# A minibinder against an enterococcal leucine-rich repeat protein

The target is a BspA family leucine-rich repeat surface protein from Enterococcus hirae, possibly a single domain of it.

Target sequence: MEGLSQLDTSKVTDMSYMFYGMSSVTSLDVSSFDTSKATNMGYMFRNISSVTSLDVSSFDTSNVKNMGYMFRGMGSVTSLDLSNFDTSKVTTMESMFKNTPLAKLTLGDHFKAVEDTGLSAPKALIE

Starting binder, 85 residues: MMKELGSAKLDDFELKFFADKDDDGNPIYLFYLFDKDGIGLAFHVKDMTEEKKEKIKRALKDPEMGKKMIETFLKNPEDIIKLVQ

A model of the two together, with the target as the first chain:
């Protein structure tokens, strides 16, 4: 049994800090999370520095207003696919990608940056 | 730098209450539910007061309330604050 799969997230509106600071975790499976009512994902993955890949393809971000610091400090992630992210209601993305070694960031048609996300280098492949 | 302020256990779950500081140095307070493998999930407590902090710490020491807090967290983390008002 995956311990996180017991959690019912279908009514959760505030997912800020949800995995904050889990620096020794090397693998994180969030495919069972229902994020459809989430309005806040700020700091959600802040400092999970040992995870090398993160699959958020199951996330529904259409109601999210805050993505500040969301992936800051994911120091082992070089590629992130956010093609499913809808940022139409997002009001802050402050430092969203700061201190990440991202070489590839995949974005979808509904992603619009609202401020400095902290993406430093390299930005060779933004789709 | 998270500082544990209290904890409770039920079966293979452990609920911990932590204090920390965000990137701007502001205090933040988190409930963390850990499973048997040490994987945790946090809920951020907004608008903390010293009175609420002490109520939470007291509730975590009460076995019946600690059990209820864990059960509540599993159903909806946002409801945990209602238990310590």

The binder lays its strands against a surface made mostly of loops. Its Ile28 and Leu30 cover target Tyr17 and Tyr20, its Leu41 meets a hydrophobic patch around target Met18, and its Ala42 forms a backbone hydrogen bond with that methionine. Binder Asp23 forms salt bridges with target Arg46 and Arg72, as binder Lys46 does with target Asp14. Near binder Glu78, a helical region rests against target residues 7 to 14.

All structures and outcomes here are computed predictions, not measurements. Each design is compared with its parent, the best design so far.

## Design 1: Phe43→Thr

Phe43→Thr ranks better and becomes the parent. In the binder's fourth strand, the phenylalanine only grazes target Asp14, and threonine makes no lasting contact. Binder Asp35 gains a hydrogen bond to the backbone of target Leu4, while some packing elsewhere is lost. Threonine favors strands, so the benefit may be indirect.

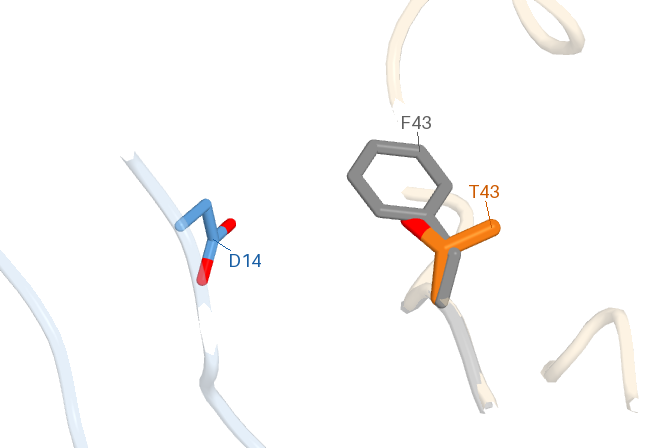
Phe43→Thr near target Asp14, with the old side chain gray, the new one orange and target residues blue. Dashes in these pictures mark polar contacts in a single prediction; the text follows the consensus of the predictions, so the two can differ.

## Design 2: Lys46→Val

With Lys46→Val, the design ranks far worse. This binder loop loses its salt bridge to target Asp14, and the whole pose shifts: binder Tyr32 and Asp35 lose their hydrogen bonds to the target backbone. The wider rearrangement may matter more than the missing charge pair.

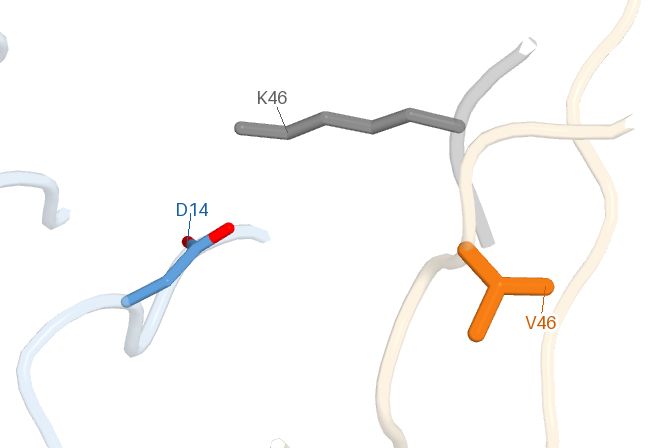
Lys46→Val beside target Asp14.

## Design 3: Asp22→Ser

Asp22→Ser leaves the ranking about level, and the parent stays. The aspartate, in the binder's second strand, lies against target Tyr43, whereas serine only brushes Tyr43 and Tyr17. That packing seems to contribute little.

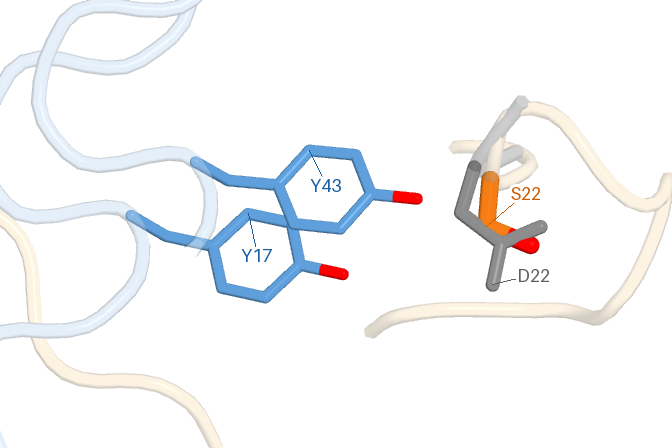
Asp22→Ser with target Tyr17 and Tyr43.

## Design 4: Asp35→Gln

The Asp35→Gln design ranks far worse. From the binder's third strand, aspartate sits against target Gly3 and hydrogen-bonds to the Leu4 backbone. The longer, neutral glutamine bonds to the Gly3 backbone instead. A short carboxylate probably suits this spot, since it can accept hydrogen bonds from backbone amides at close range.

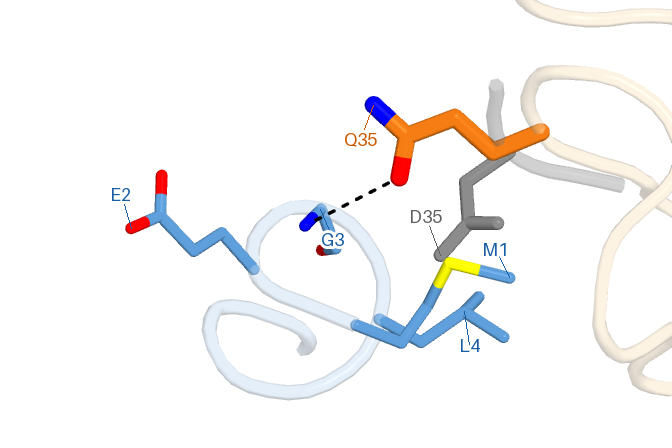
Asp35→Gln with target Met1, Glu2, Gly3 and Leu4.

## Design 5: Asp24→Asn

Asp24→Asn ranks about the same and is not kept. Either residue in this binder loop merely skims target Tyr69, so the charge appears unimportant.

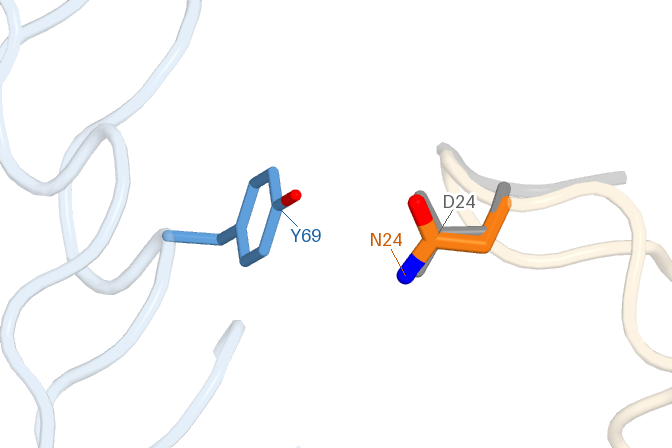
Asp24→Asn near target Tyr69.

## Design 6: Ile28→Val/Ile39→Gln

Together, Ile28→Val/Ile39→Gln rank better, and both are carried forward. In the binder's third strand, valine retains the contact with target Tyr17 but gives up Tyr20. In the fourth, isoleucine lightly touches target Leu4, Met22 and Val25, while glutamine reaches just as lightly to Leu4, Met22, Ser27 and Leu28. A polar tip may suit this loosely packed position, but neither edit can be credited alone.

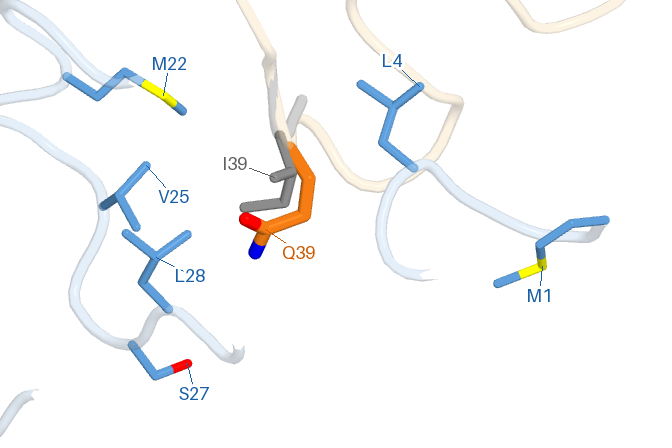
Ile39→Gln among target Met1, Leu4, Met22, Val25, Ser27 and Leu28.

## Design 7: Gly40→Ala

Adding a methyl group with Gly40→Ala ranks worse. The glycine, in the binder's fourth strand, lies just within reach of target Leu4, Met18, Phe19 and Met22. Alanine presses against Met22, while binder Asp22 and Asp23 lose contacts with target Tyr43. The methyl may disturb how the sheet sits.

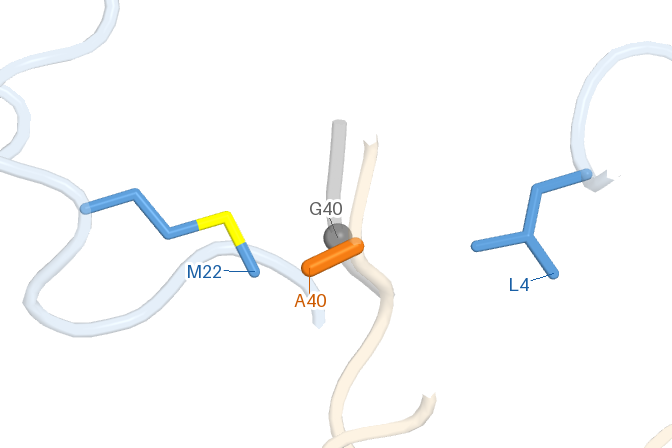
Gly40→Ala with target Leu4 and Met22.

## Design 8: Ala42→Gly

Ala42→Gly ranks far worse. The binder's fourth strand keeps its backbone hydrogen bond to target Met18 but loses the methyl that nestles against that residue. Glycine probably costs both a snug hydrophobic contact and some strand rigidity.

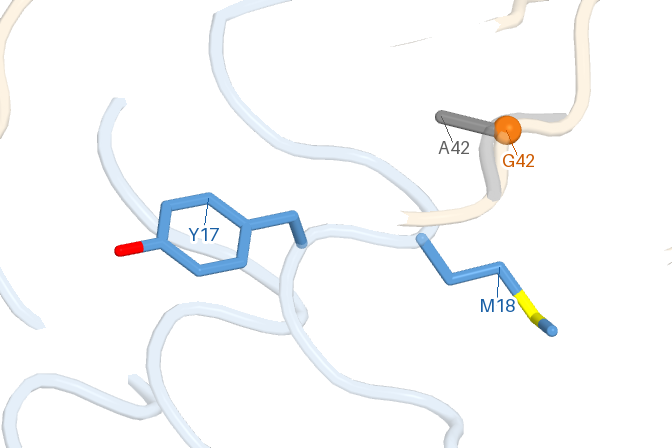
Ala42→Gly with target Tyr17 and Met18.

## Design 9: His44→Lys

The ranking hardly moves with His44→Lys, so histidine stays. Both side chains extend from the binder's fourth strand to lie against target Tyr17. Lysine's aliphatic stem can apparently stand in for the ring.

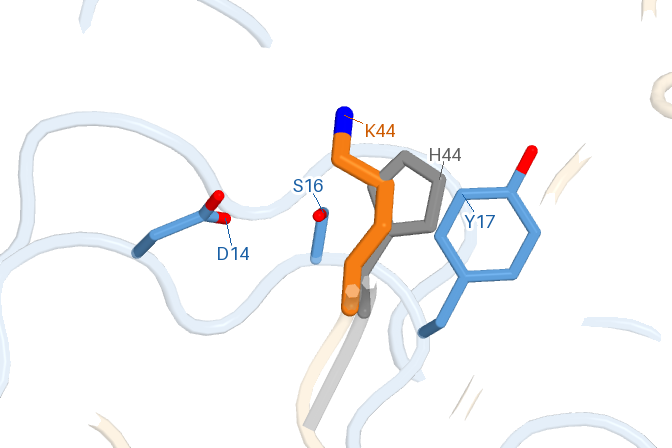
His44→Lys with target Asp14, Ser16 and Tyr17.

## Design 10: Tyr32→Gly

The design carrying Tyr32→Gly ranks worse. The tyrosine, on the binder's third strand, hydrogen-bonds to the backbone of target Tyr20 and leans on Met22. Glycine does neither, and nearby binder Asp35 loses its packing against target Gly3 and Leu4. That spread suggests a loosened strand, so the missing ring may not be the cause.

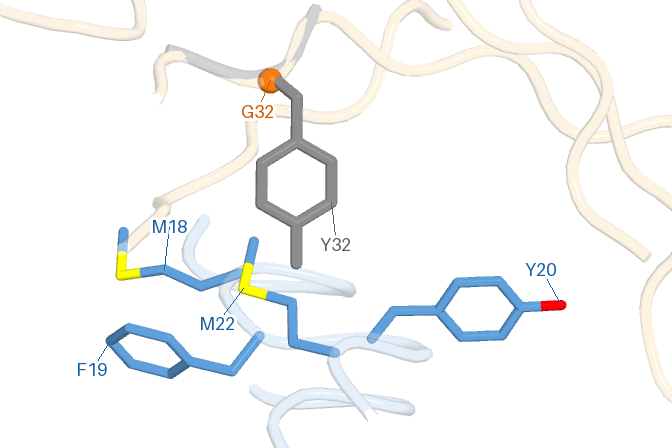
Tyr32→Gly with target Met18, Phe19, Tyr20 and Met22.

## Design 11: Gly40→Ala/Ala42→Gly

Combining Gly40→Ala/Ala42→Gly ranks far worse. Binder Ala40 again meets target Met22, while Gly42 retains only the backbone bond to target Met18. Each edit is unfavorable alone, and moving the methyl along the strand brings no rescue.

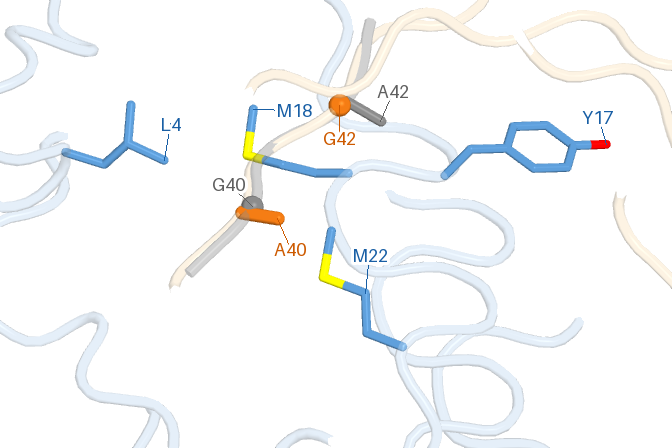
Gly40→Ala/Ala42→Gly with target Leu4, Tyr17, Met18 and Met22.

## Design 12: Leu41→Ala

Leu41→Ala ranks better and gives the new parent. Leucine, in the binder's fourth strand, rests against target Leu7, Met18 and Phe33, a patch that alanine touches only faintly. However, binder Phe13 now meets target Gly3 and Gln6, binder Tyr32 gains target Phe19, and binder Asp24 no longer sits near the like-charged target Glu94. The smaller side chain may let the surrounding surfaces settle together.

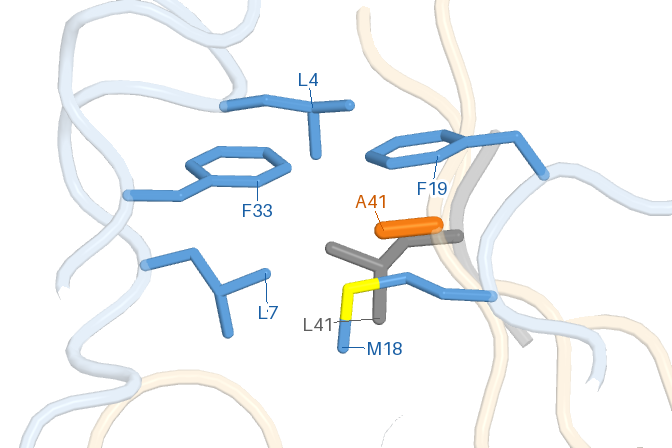
Leu41→Ala facing target Leu4, Leu7, Met18, Phe19 and Phe33.

## Design 13: Asp24→Asn

Repeated on the new parent, Asp24→Asn ranks about the same and is set aside. The binder loop still makes only glancing contact with target Tyr69, with or without the charge.

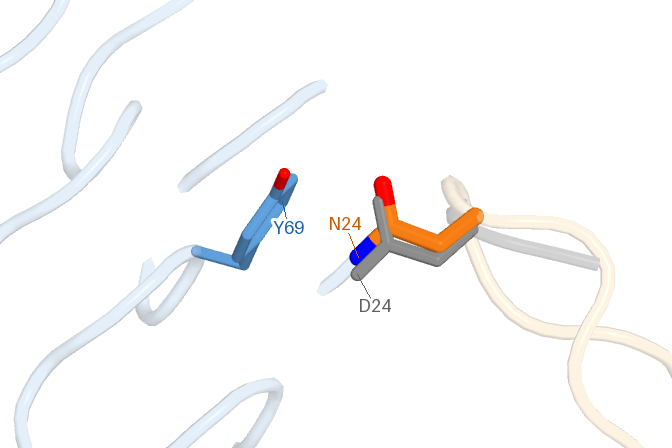
Asp24→Asn beside target Tyr69.

## Design 14: Val28→Met

Val28→Met makes little difference to the ranking, and valine remains. Methionine reaches from the binder's third strand to both target Tyr17 and Tyr20, where valine covers only Tyr17. Binder Asp22 meanwhile loses target Tyr43, and the added hydrophobic coverage brings no net gain.

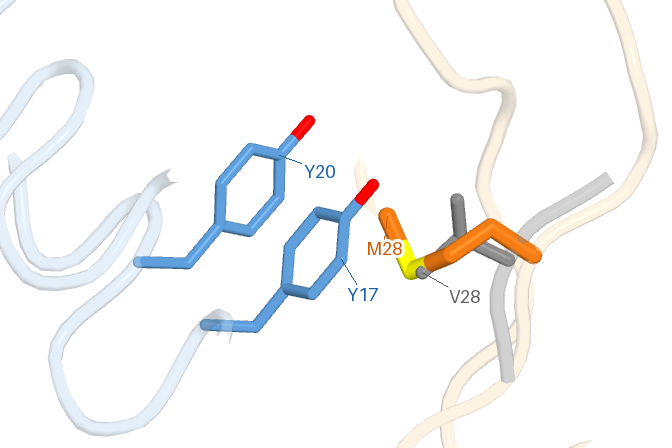
Val28→Met with target Tyr17 and Tyr20.

## Design 15: Lys46→Val

On this parent, Lys46→Val ranks about level and is not adopted. The binder's salt bridge to target Asp14 disappears as in design 2, but this time the pose holds. The edits retained since then may make the interface less dependent on it.

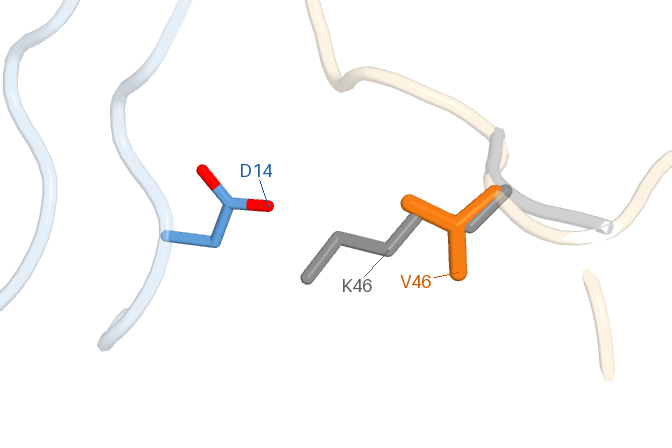
Lys46→Val near target Asp14.

## Design 16: Asp23→Met/Ala41→Arg

The pair Asp23→Met/Ala41→Arg ranks far worse. In the binder loop, methionine lies against target Tyr69 and Arg72 but forfeits the salt bridges to Arg46 and Arg72. Arginine hydrogen-bonds to the target Leu4 backbone, yet puts bulk and charge among Leu4, Leu7, Met18 and Phe33. Binder Tyr32 also loses its packing against target Phe19. Either edit could be costly, and their effects cannot be separated.

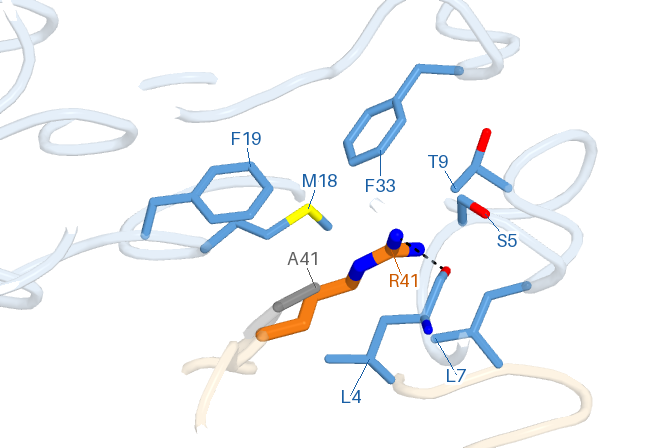
Ala41→Arg among target Leu4, Ser5, Leu7, Thr9, Met18, Phe19 and Phe33.

## Design 17: Leu33→Arg

With Leu33→Arg, the design ranks worse. Leucine in the binder's third strand grazes target Leu4, while arginine grazes Gly3 and Leu7. Binder Phe13 loses target Gly3 and Gln6, and binder Asp24 again approaches target Glu94. A long, charged side chain may unsettle this largely nonpolar corner.

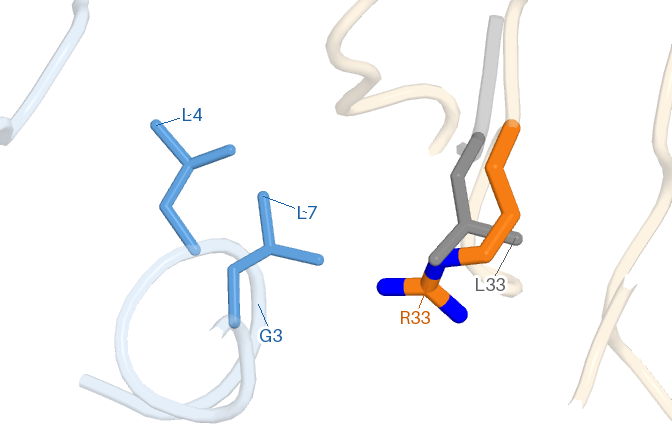
Leu33→Arg with target Gly3, Leu4 and Leu7.

## Design 18: Tyr32→Ser

Tyr32→Ser ranks about the same, leaving the parent in place. The binder loses hydrogen bonds to the backbone of target Phe19 and Tyr20, along with packing against Phe19 and Met22, while its Leu33 settles against target Leu4. The ring thus seems dispensable here. Serine may support the strand better than glycine does in design 10, although the parents also differ.

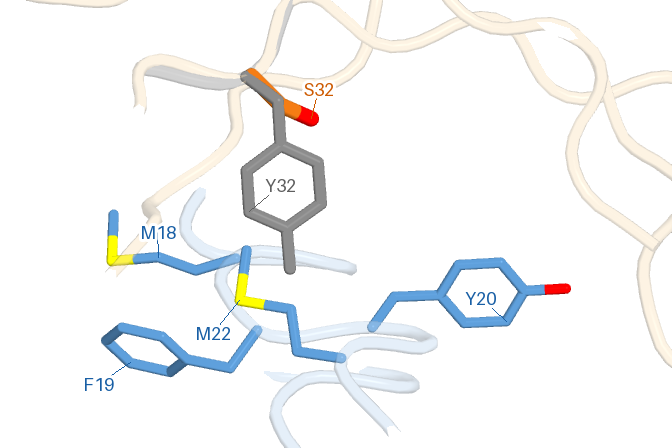
Tyr32→Ser with target Met18, Phe19, Tyr20 and Met22.

## The final design

The best is design 12, carrying Ile28→Val/Ile39→Gln/Leu41→Ala/Phe43→Thr. It ranks far better than the start, and its interface is predicted with confidence.

Final sequence: MMKELGSAKLDDFELKFFADKDDDGNPVYLFYLFDKDGQGAATHVKDMTEEKKEKIKRALKDPEMGKKMIETFLKNPEDIIKLVQ

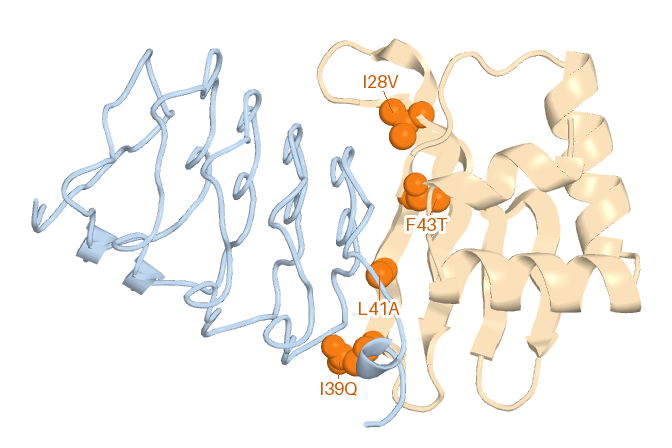
The whole final complex, with the target pale blue, the binder pale orange and side chains that differ from the start as orange spheres.

## What this target wants

The predictions favor small side chains where the binder's fourth strand crosses target Met18 and its hydrophobic neighbors: glycine at 40, alanine at 41 and alanine at 42, whose backbone bonds to Met18. They also favor threonine over phenylalanine at binder position 43, and a short aspartate at 35 against the backbone of target Leu4. Binder Val28 and Gln39 are favored as a pair, and in the final model Gln39 bonds to the backbone of target Ser27.

The modelled interface also rests on binder Leu30 against target Tyr17 and Tyr20, binder Asp23 against target Arg46 and Arg72, and binder Glu78 against target Thr13 and Asp14, though none is tested alone. Binder positions 22, 24, 28 and 44 tolerate the alternatives tried. Lys46 is worth retaining, since its loss is tolerated on only one parent.

The predictions disfavor glycine at binder positions 32 and 42, alanine at 40, glutamine at 35, arginine at 33, and arginine at 41 combined with methionine at 23. Across these designs, a close fit of the sheet appears to matter more than added side-chain contact.